The surface that this nanobody covered on the twitching motility protein PilT, from Actinomycetota, consisted of a helix, neighbouring strands and nearby loop residues. It mixed hydrophobic side chains with charged ones.

Target sequence: MSLVLDAGALLAIDRRDRQVGAILRVAQQERIAVRTSPAAVAQVWRHGARQAQLAKILAGVAAPPLDLETGRRLGALLGVAGGSDVVDAHVASLARADDRVLTSDPDDLRDLLDALAVEADVVRV

Starting nanobody: QVQLVESGGALVQPGGSLRLSCAASGFFLNFAISRWYRQAPGKEREWVAGMASDSGSTSYEDSVKGRFTISRDDARNTVYLQMNSLKPEDTAVYYCNVDLLVDYWGQGTQVTVSS

Structure prediction before any mutation:
């Protein structure tokens, strides 16, 4: 079990959302892995000096690269799912069975996870 | 402080109905997976029903399908188990379980179905 964060979840961290903060504290205490897409980070990172909470959390988050092989897999996924959001596709591709995906757009993430046949719980933030 | 408080357990006749409640505090239920378990005397605790965090998608143990309904009121931060067509084999202590990356449990509420 691990956590996967999309851009909306990263924004919630940046805004110091209490519930997202509480979930991340539990993950830290229980040593639960946290992952996100570097592309989702790019969507929300602007001025590190003004984003101290986000910077602190990201130091403990894994961000697997979107390399060429990953790009091909995401393109195939989007073809099956009928979507075009590469960042959402990368976020969805990081999830495994029994993972928790934190997102501001649960419908899009659920569609991608269904196409991947991954049974992860989607949490709206 | 995460706390779960169950209520609504009672003695009922076969064919009767009950609604169990589990009031949650310390977090919002839509951030967690909600479940009901039950434990009959001398048996292991068994899963009864579950509800996904955001979608509210529900699942049920085969023996309770069509008779039990899990639901959630986000405004009251409470999860319910509506139990209809109760049978003597439904007699158990019913437990609320919440999965917020770790399991939290309520104290249990006794349901007794007897003539």
């Amino acid at each position: 079990m691990s956590l996967v964060l999309d851009a909306g979840a990263l924004l919630a961290i940046d805004r110091r959302d209490r519930q997202v903060g509480a979930i991340l504290r539990v993950a830290q205490q229980e040593r639960i892995a946290v992952r996100t897409s570097p592309a989702a980070v790019a969507q929300v990172w602007r001025h590190g000096a003004r984003q101290a909470q986000l910077a602190k959390i990201l130091a403990g988050v894994a961000a697997p690269p979107l390399d060429l092989e990953t790009g091909r897999r995401l393109g195939a996924l989007l073809g099956v799912a009928g979507g075009s959001d590469v960042v959402d596709a990368h976020v969805a591709s990081l999830a495994r069975a029994d993972d928790r995906v934190l997102t501001s757009d649960p419908d899009d993430l659920r569609d991608l996870l269904d196409a991947l046949a991954v049974e992860a719980d989607v949490v709206r933030v | 402080q995460v706390q779960l408080v169950e209520s609504g357990g009672a003695l009922v006749q076969p064919g009767g109905s009950l609604r169990l409640s589990c009031a949650a505090s310390g977090f919002f239920l839509n951030f967690a997976i909600s479940r009901w378990y039950r434990q009959a005397p001398g048996k292991e605790r068994e899963w009864v029903a579950g509800m996904a965090s955001d979608s509210g998608s529900t699942s049920y143990e085969d023996s309770v399908k069509g008779r039990f309904t899990i639901s959630r009121d986000d405004a009251r931060n409470t999860v319910y188990l509506q139990m209809n067509s109760l049978k003597p084999e439904d007699t158990a202590v019913y437990y609320c379980n919440v999965d917020l990356l770790v399991d939290y449990w309520g104290q249990g509420t006794q349901v007794t179905v007897s003539s």

Residues are numbered sequentially along each chain, without an antibody numbering scheme. All structures and binding effects here were computational estimates, and none was measured.

At the start, the binder's CDR1 lay against target Q19, I23, V123 and V125, while CDR2 met the strand from D121 to R124. CDR3 covered the helix from I23 to E30 and reached target R100. Each step made one or two substitutions in the template, the best design up to that point.

## Step 1: D99N

D99N lowered predicted affinity. In CDR3, D99 had formed a salt bridge and a backbone hydrogen bond with target R100. Asparagine has a similar shape but no charge, and the variant could not be placed reliably on the target, suggesting that the charge mattered.

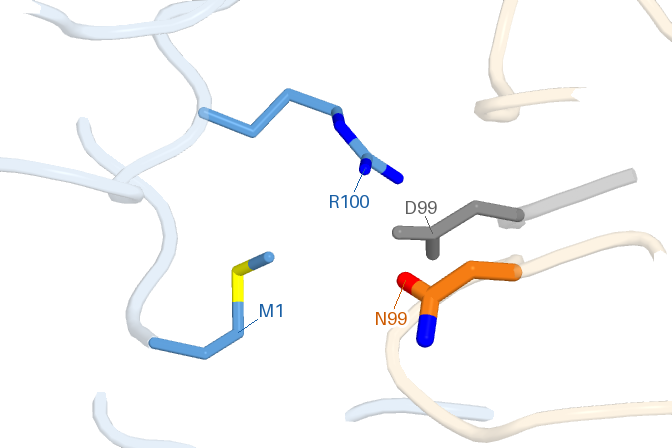
D99N is shown near target M1 and R100, with the old side chain gray, the new one orange and target residues blue. Dashes in these pictures mark polar contacts in a single prediction; the text follows the consensus of the predictions, so the two can differ.

## Step 2: F27Y and F28W

Together, F27Y and F28W were a large loss for predicted binding. In CDR1, F27 had only grazed target Q19, while F28 rested against it. The larger aromatics may have crowded the loop, but the variant's position was uncertain and neither substitution could be blamed alone.

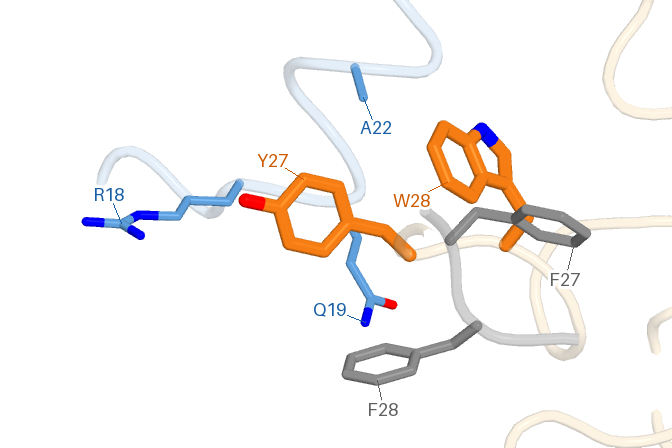
F27Y and F28W are shown with target R18, Q19 and A22.

## Step 3: A52N

A52N gave a weaker predicted binder. This CDR2 alanine had just brushed target D121. No dependable binding arrangement emerged for asparagine, perhaps because the site had little room for a larger, polar group.

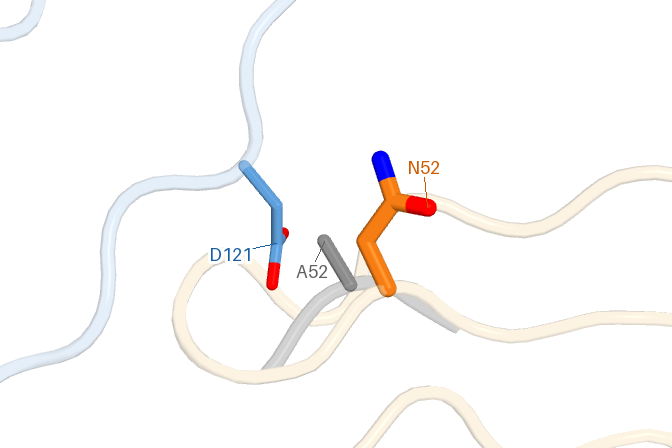
A52N is shown beside target D121.

## Step 4: F27M and L100Y

Modeling suggested that, with F27M and L100Y, the binder gained a great deal of affinity. L100 in CDR3 had touched only target I23. Y100 lay against both I23 and V26 and hydrogen-bonded to the I23 backbone, a good use of a ring with a polar tip. M27 in CDR1 made no lasting contact.

Elsewhere, binder F28 reached target R18 and A22, and F31 gained a backbone hydrogen bond with target R100. Binder S53 lost its bond to the V122 backbone, and L101 lost touch with target L3. Tyrosine seemed the likelier contributor, although M27 may have helped reshape CDR1. Both were carried into the new template.

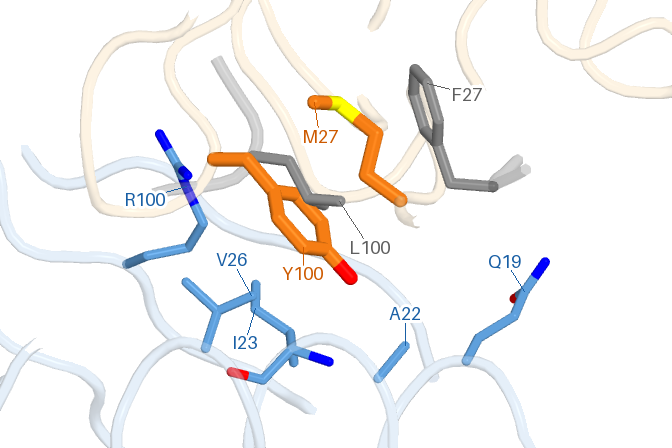
L100Y and F27M are shown with target Q19, A22, I23, V26 and R100.

## Step 5: F28L

Following F28L, predicted binding was essentially unaltered. F28 had spanned target R18, Q19 and A22, whereas the smaller leucine reached only Q19. Binder F31 also lost contact with target R100 and L102, but S53 and D54 gained hydrogen bonds to the target's V122 backbone. These shifts may have cancelled out, and the template kept F28.

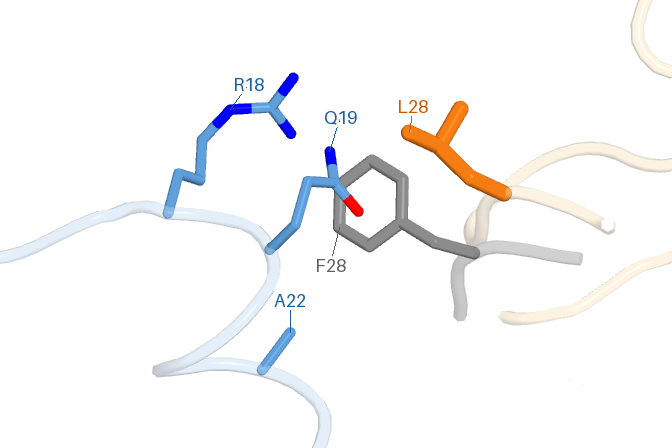
F28L is shown with target R18, Q19 and A22.

## Step 6: L101K

L101K badly hurt predicted binding. In CDR3, L101 had nestled among target M1, I23, V26, A27 and I32. Burying a charge in such hydrophobic surroundings is costly, which could explain why the lysine variant found no convincing fit.

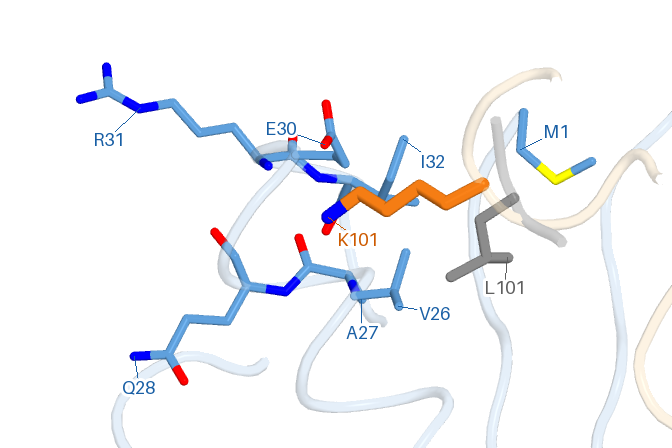
L101K, laid onto the template's pose, is shown with target M1, V26, A27, Q28, E30, R31 and I32.

## Step 7: D103N

D103N raised predicted affinity. Neither residue at this CDR3 position touched the target consistently. Binder L101 regained target L3, while D54 lost its salt bridge with target R124. These contacts did not clearly explain the gain, which may have come indirectly through loop shape or charge. N103 joined the template.

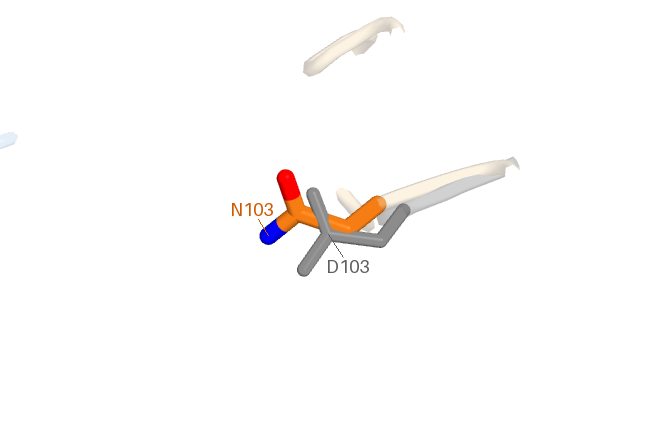
D103N is shown with no target residue close enough to draw.

## Step 8: L101I

L101I was a loss for predicted binding. Isoleucine kept most of leucine's hydrophobic partners but exchanged target M1 for E30. Binder Y100 gained a backbone hydrogen bond with target R100, while D99 lost its salt bridge to that arginine. Branching closer to the backbone may have shifted CDR3, so hydrophobicity alone seemed insufficient here.

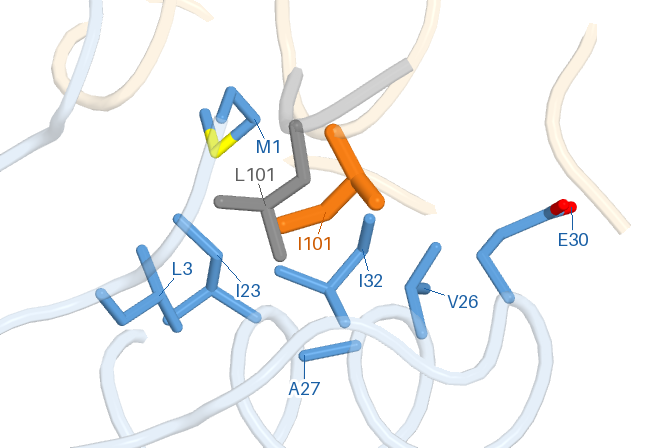
L101I is shown with target M1, L3, I23, V26, A27, E30 and I32.

## Step 9: D54Y

D54Y made no real difference to predicted binding. In CDR2, D54 had rested against target V123 and R124, and tyrosine lay against P106 and R124 instead. With the salt bridge already gone, this looked like an even trade of contacts. The template kept D54.

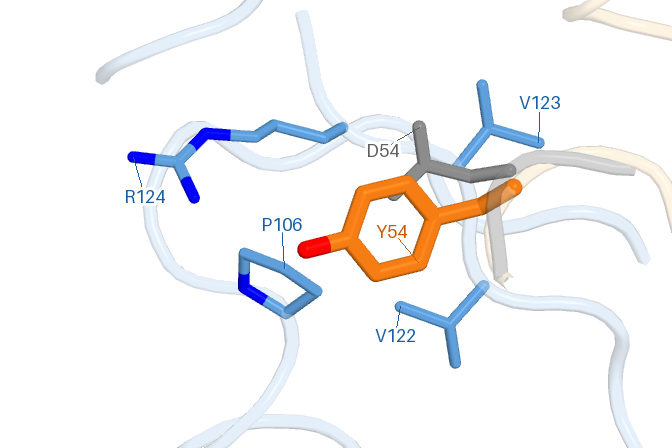
D54Y is shown with target P106, V122, V123 and R124.

## Step 10: I33W and V102F

Modeling suggested that, with I33W and V102F, the binder lost much of its affinity. I33 in CDR1 had touched target D121, and V102 in CDR3 had touched E30. The variant could not be positioned with confidence. Either large ring might have obstructed the fit, but their effects were not separated.

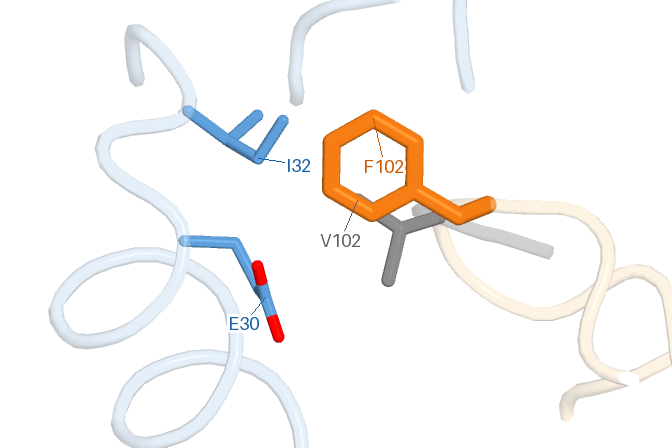
V102F is shown with target E30 and I32.

## Step 11: D99V and Y100V

Following D99V and Y100V, predicted binding was sharply reduced. Valine could supply neither D99's charge, which paired with target R100, nor Y100's ring and hydroxyl, which had engaged the helix at I23 and V26. No trustworthy complex emerged, and either loss could have contributed.

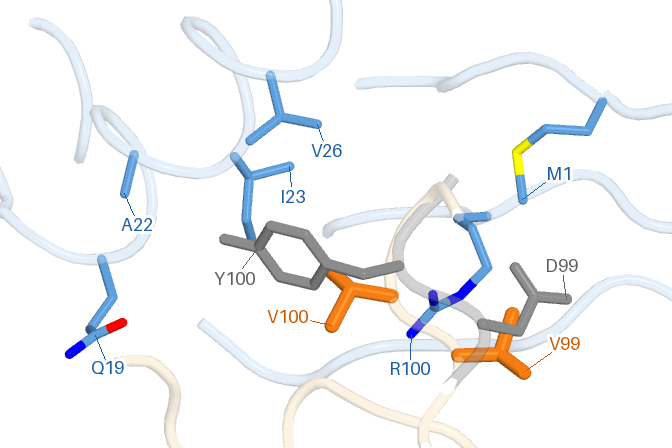
Y100V and D99V are shown with target M1, Q19, A22, I23, V26 and R100.

## Step 12: F31I

F31I severely weakened predicted binding. From CDR1, F31 had bridged the target's helix and strands, touching Q19, V20, I23, L102, V123 and V125. Isoleucine retained only Q19, I23 and V123 and lost the backbone hydrogen bond with target R100. Binder D54 and L101 also slipped away from target R124 and L3, respectively. The broad ring apparently filled a space that isoleucine could not.

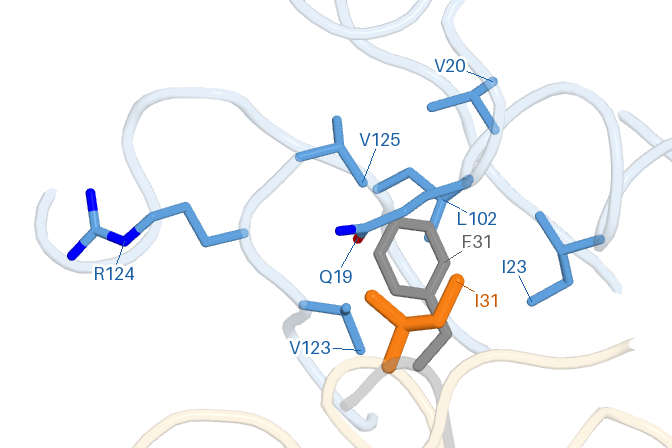
F31I is shown with target Q19, V20, I23, L102, V123, R124 and V125.

## Step 13: F31Y and D99E

F31Y with D99E sent predicted affinity steeply down. Y31 preserved phenylalanine's contacts except for target L102. E99 kept the negative charge, yet only skimmed target M1 and R100, without the salt bridge or backbone bond.

Binder I33 lost target D121, and D54 lost V123 and R124. New hydrogen bonds from binder Y100 to target R100 and from Y104 to E30 did not compensate. Glutamate's extra length or tyrosine's hydroxyl may have disturbed the fit.

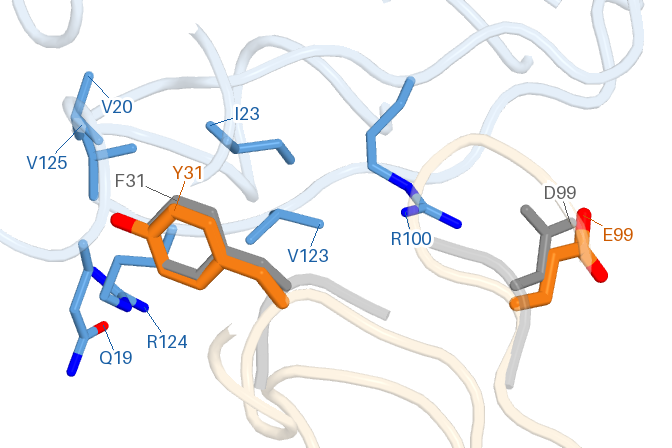
F31Y and D99E are shown with target Q19, V20, I23, R100, V123, R124 and V125.

## Step 14: D54W

D54W was a heavy loss for predicted binding. Aspartate had sat against target V123 and R124, but the tryptophan variant had no well-defined placement. Since tyrosine had been tolerated, the problem was probably the wider double ring rather than aromatic character or loss of charge.

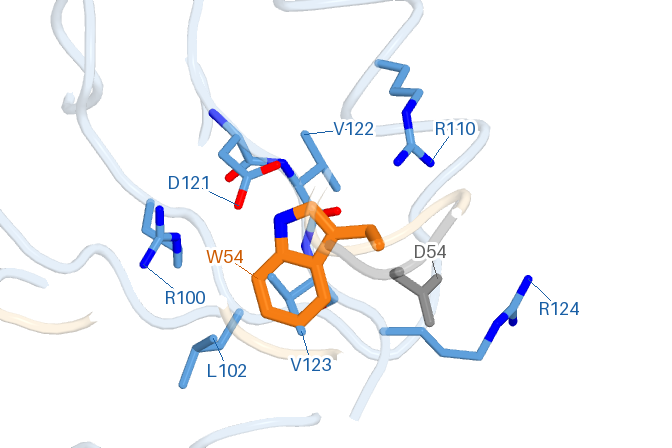
D54W, laid onto the template's pose, is shown with target R100, L102, R110, D121, V122, V123 and R124.

## Step 15: N30Q

N30Q yielded a poorer predicted binder. Both amides hydrogen-bonded from CDR1 to target Q19, so the contacts did not explain the decline. The longer, more flexible glutamine may have been costlier to hold in place.

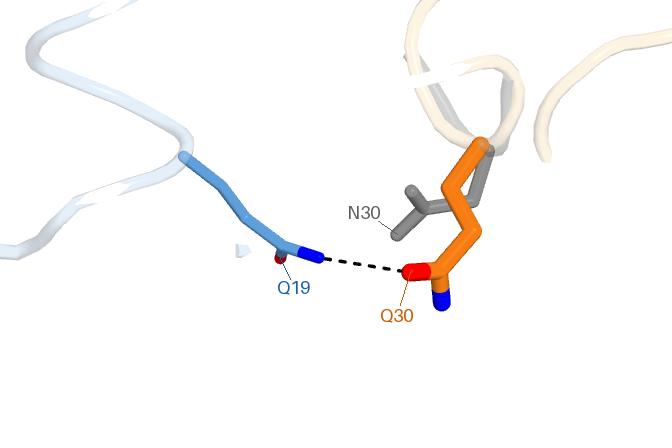
N30Q is shown beside target Q19.

## Step 16: D54N

Modeling suggested that, upon D54N, the binder gained affinity. Asparagine kept the contacts with target V123 and R124 and added a hydrogen bond to the R124 backbone. Unlike aspartate, its side chain can donate such a bond, and its compact size plausibly suited the strand. Binder Y100 also gained a backbone hydrogen bond with target R100. N54 entered the template.

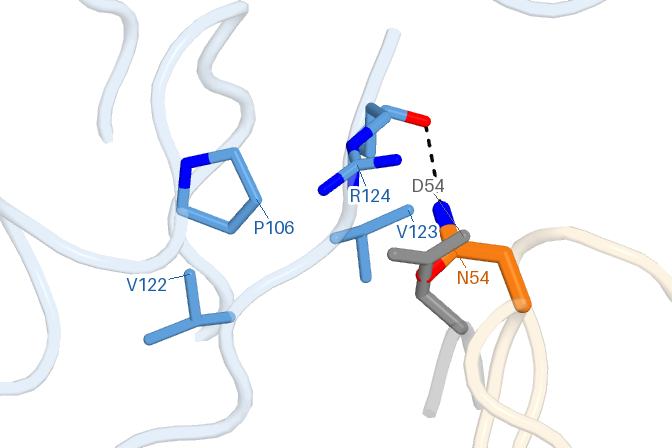
D54N is shown with target P106, V122, V123 and R124.

## Step 17: Y100E

Following Y100E, predicted binding was greatly reduced. Glutamate still touched target I23 but lost V26 and the hydrogen bonds to the I23 backbone and target R100. Binder F31 lost its bond with R100 too. Because this substitution came alone, it supported a role for tyrosine in covering the hydrophobic helix face.

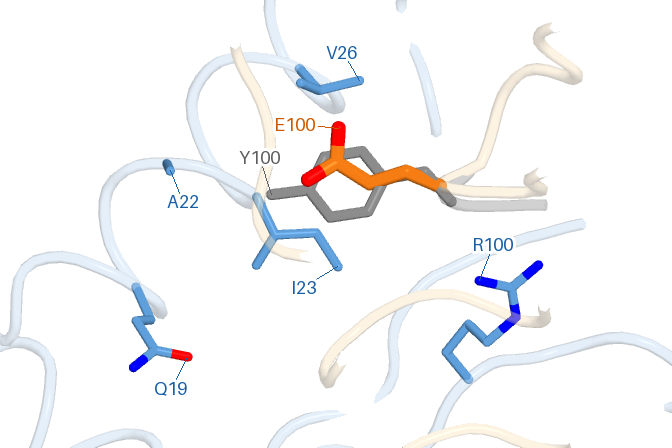
Y100E is shown with target Q19, A22, I23, V26 and R100.

## The resulting design

The best design came from step 16 and carried F27M, D54N, L100Y and D103N. Its modelled interface was well defined, and it was predicted to bind far better than the starting nanobody.

Final sequence: QVQLVESGGALVQPGGSLRLSCAASGMFLNFAISRWYRQAPGKEREWVAGMASNSGSTSYEDSVKGRFTISRDDARNTVYLQMNSLKPEDTAVYYCNVDYLVNYWGQGTQVTVSS

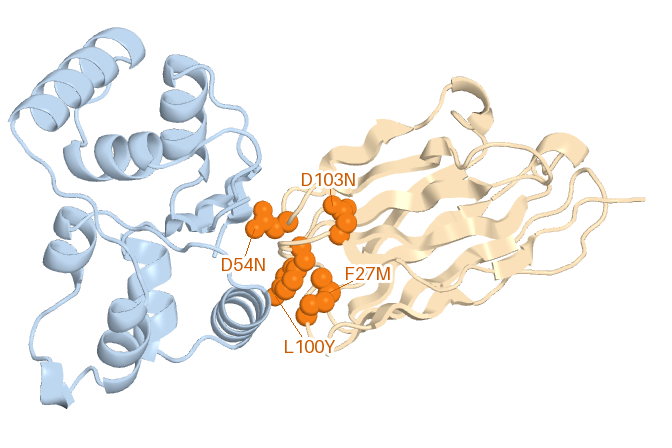
The final complex is shown with the target pale blue, the binder pale orange and side chains that differ from the start as orange spheres.

The predictions favored a hydrophobic core of closely fitting binder residues: phenylalanine at 31 between the target's helix and strands, tyrosine at 100 against I23 and V26, and leucine at 101 beside A27 and I32. Around that core, they favored short polar side chains, with aspartate at 99 paired to target R100, asparagine at 54 bonded to the R124 backbone and asparagine at 30 meeting Q19. Neutral asparagine was also preferred at 103, away from direct contact, while position 28 accepted phenylalanine or leucine.

The predictions disfavored lysine at binder position 101, glutamate at 100, isoleucine at 31 or 101, and removing the charge at 99. Extra bulk was also risky, as with asparagine at 52, tryptophan at 54, and the paired aromatic substitutions at 27 and 28 or at 33 and 102.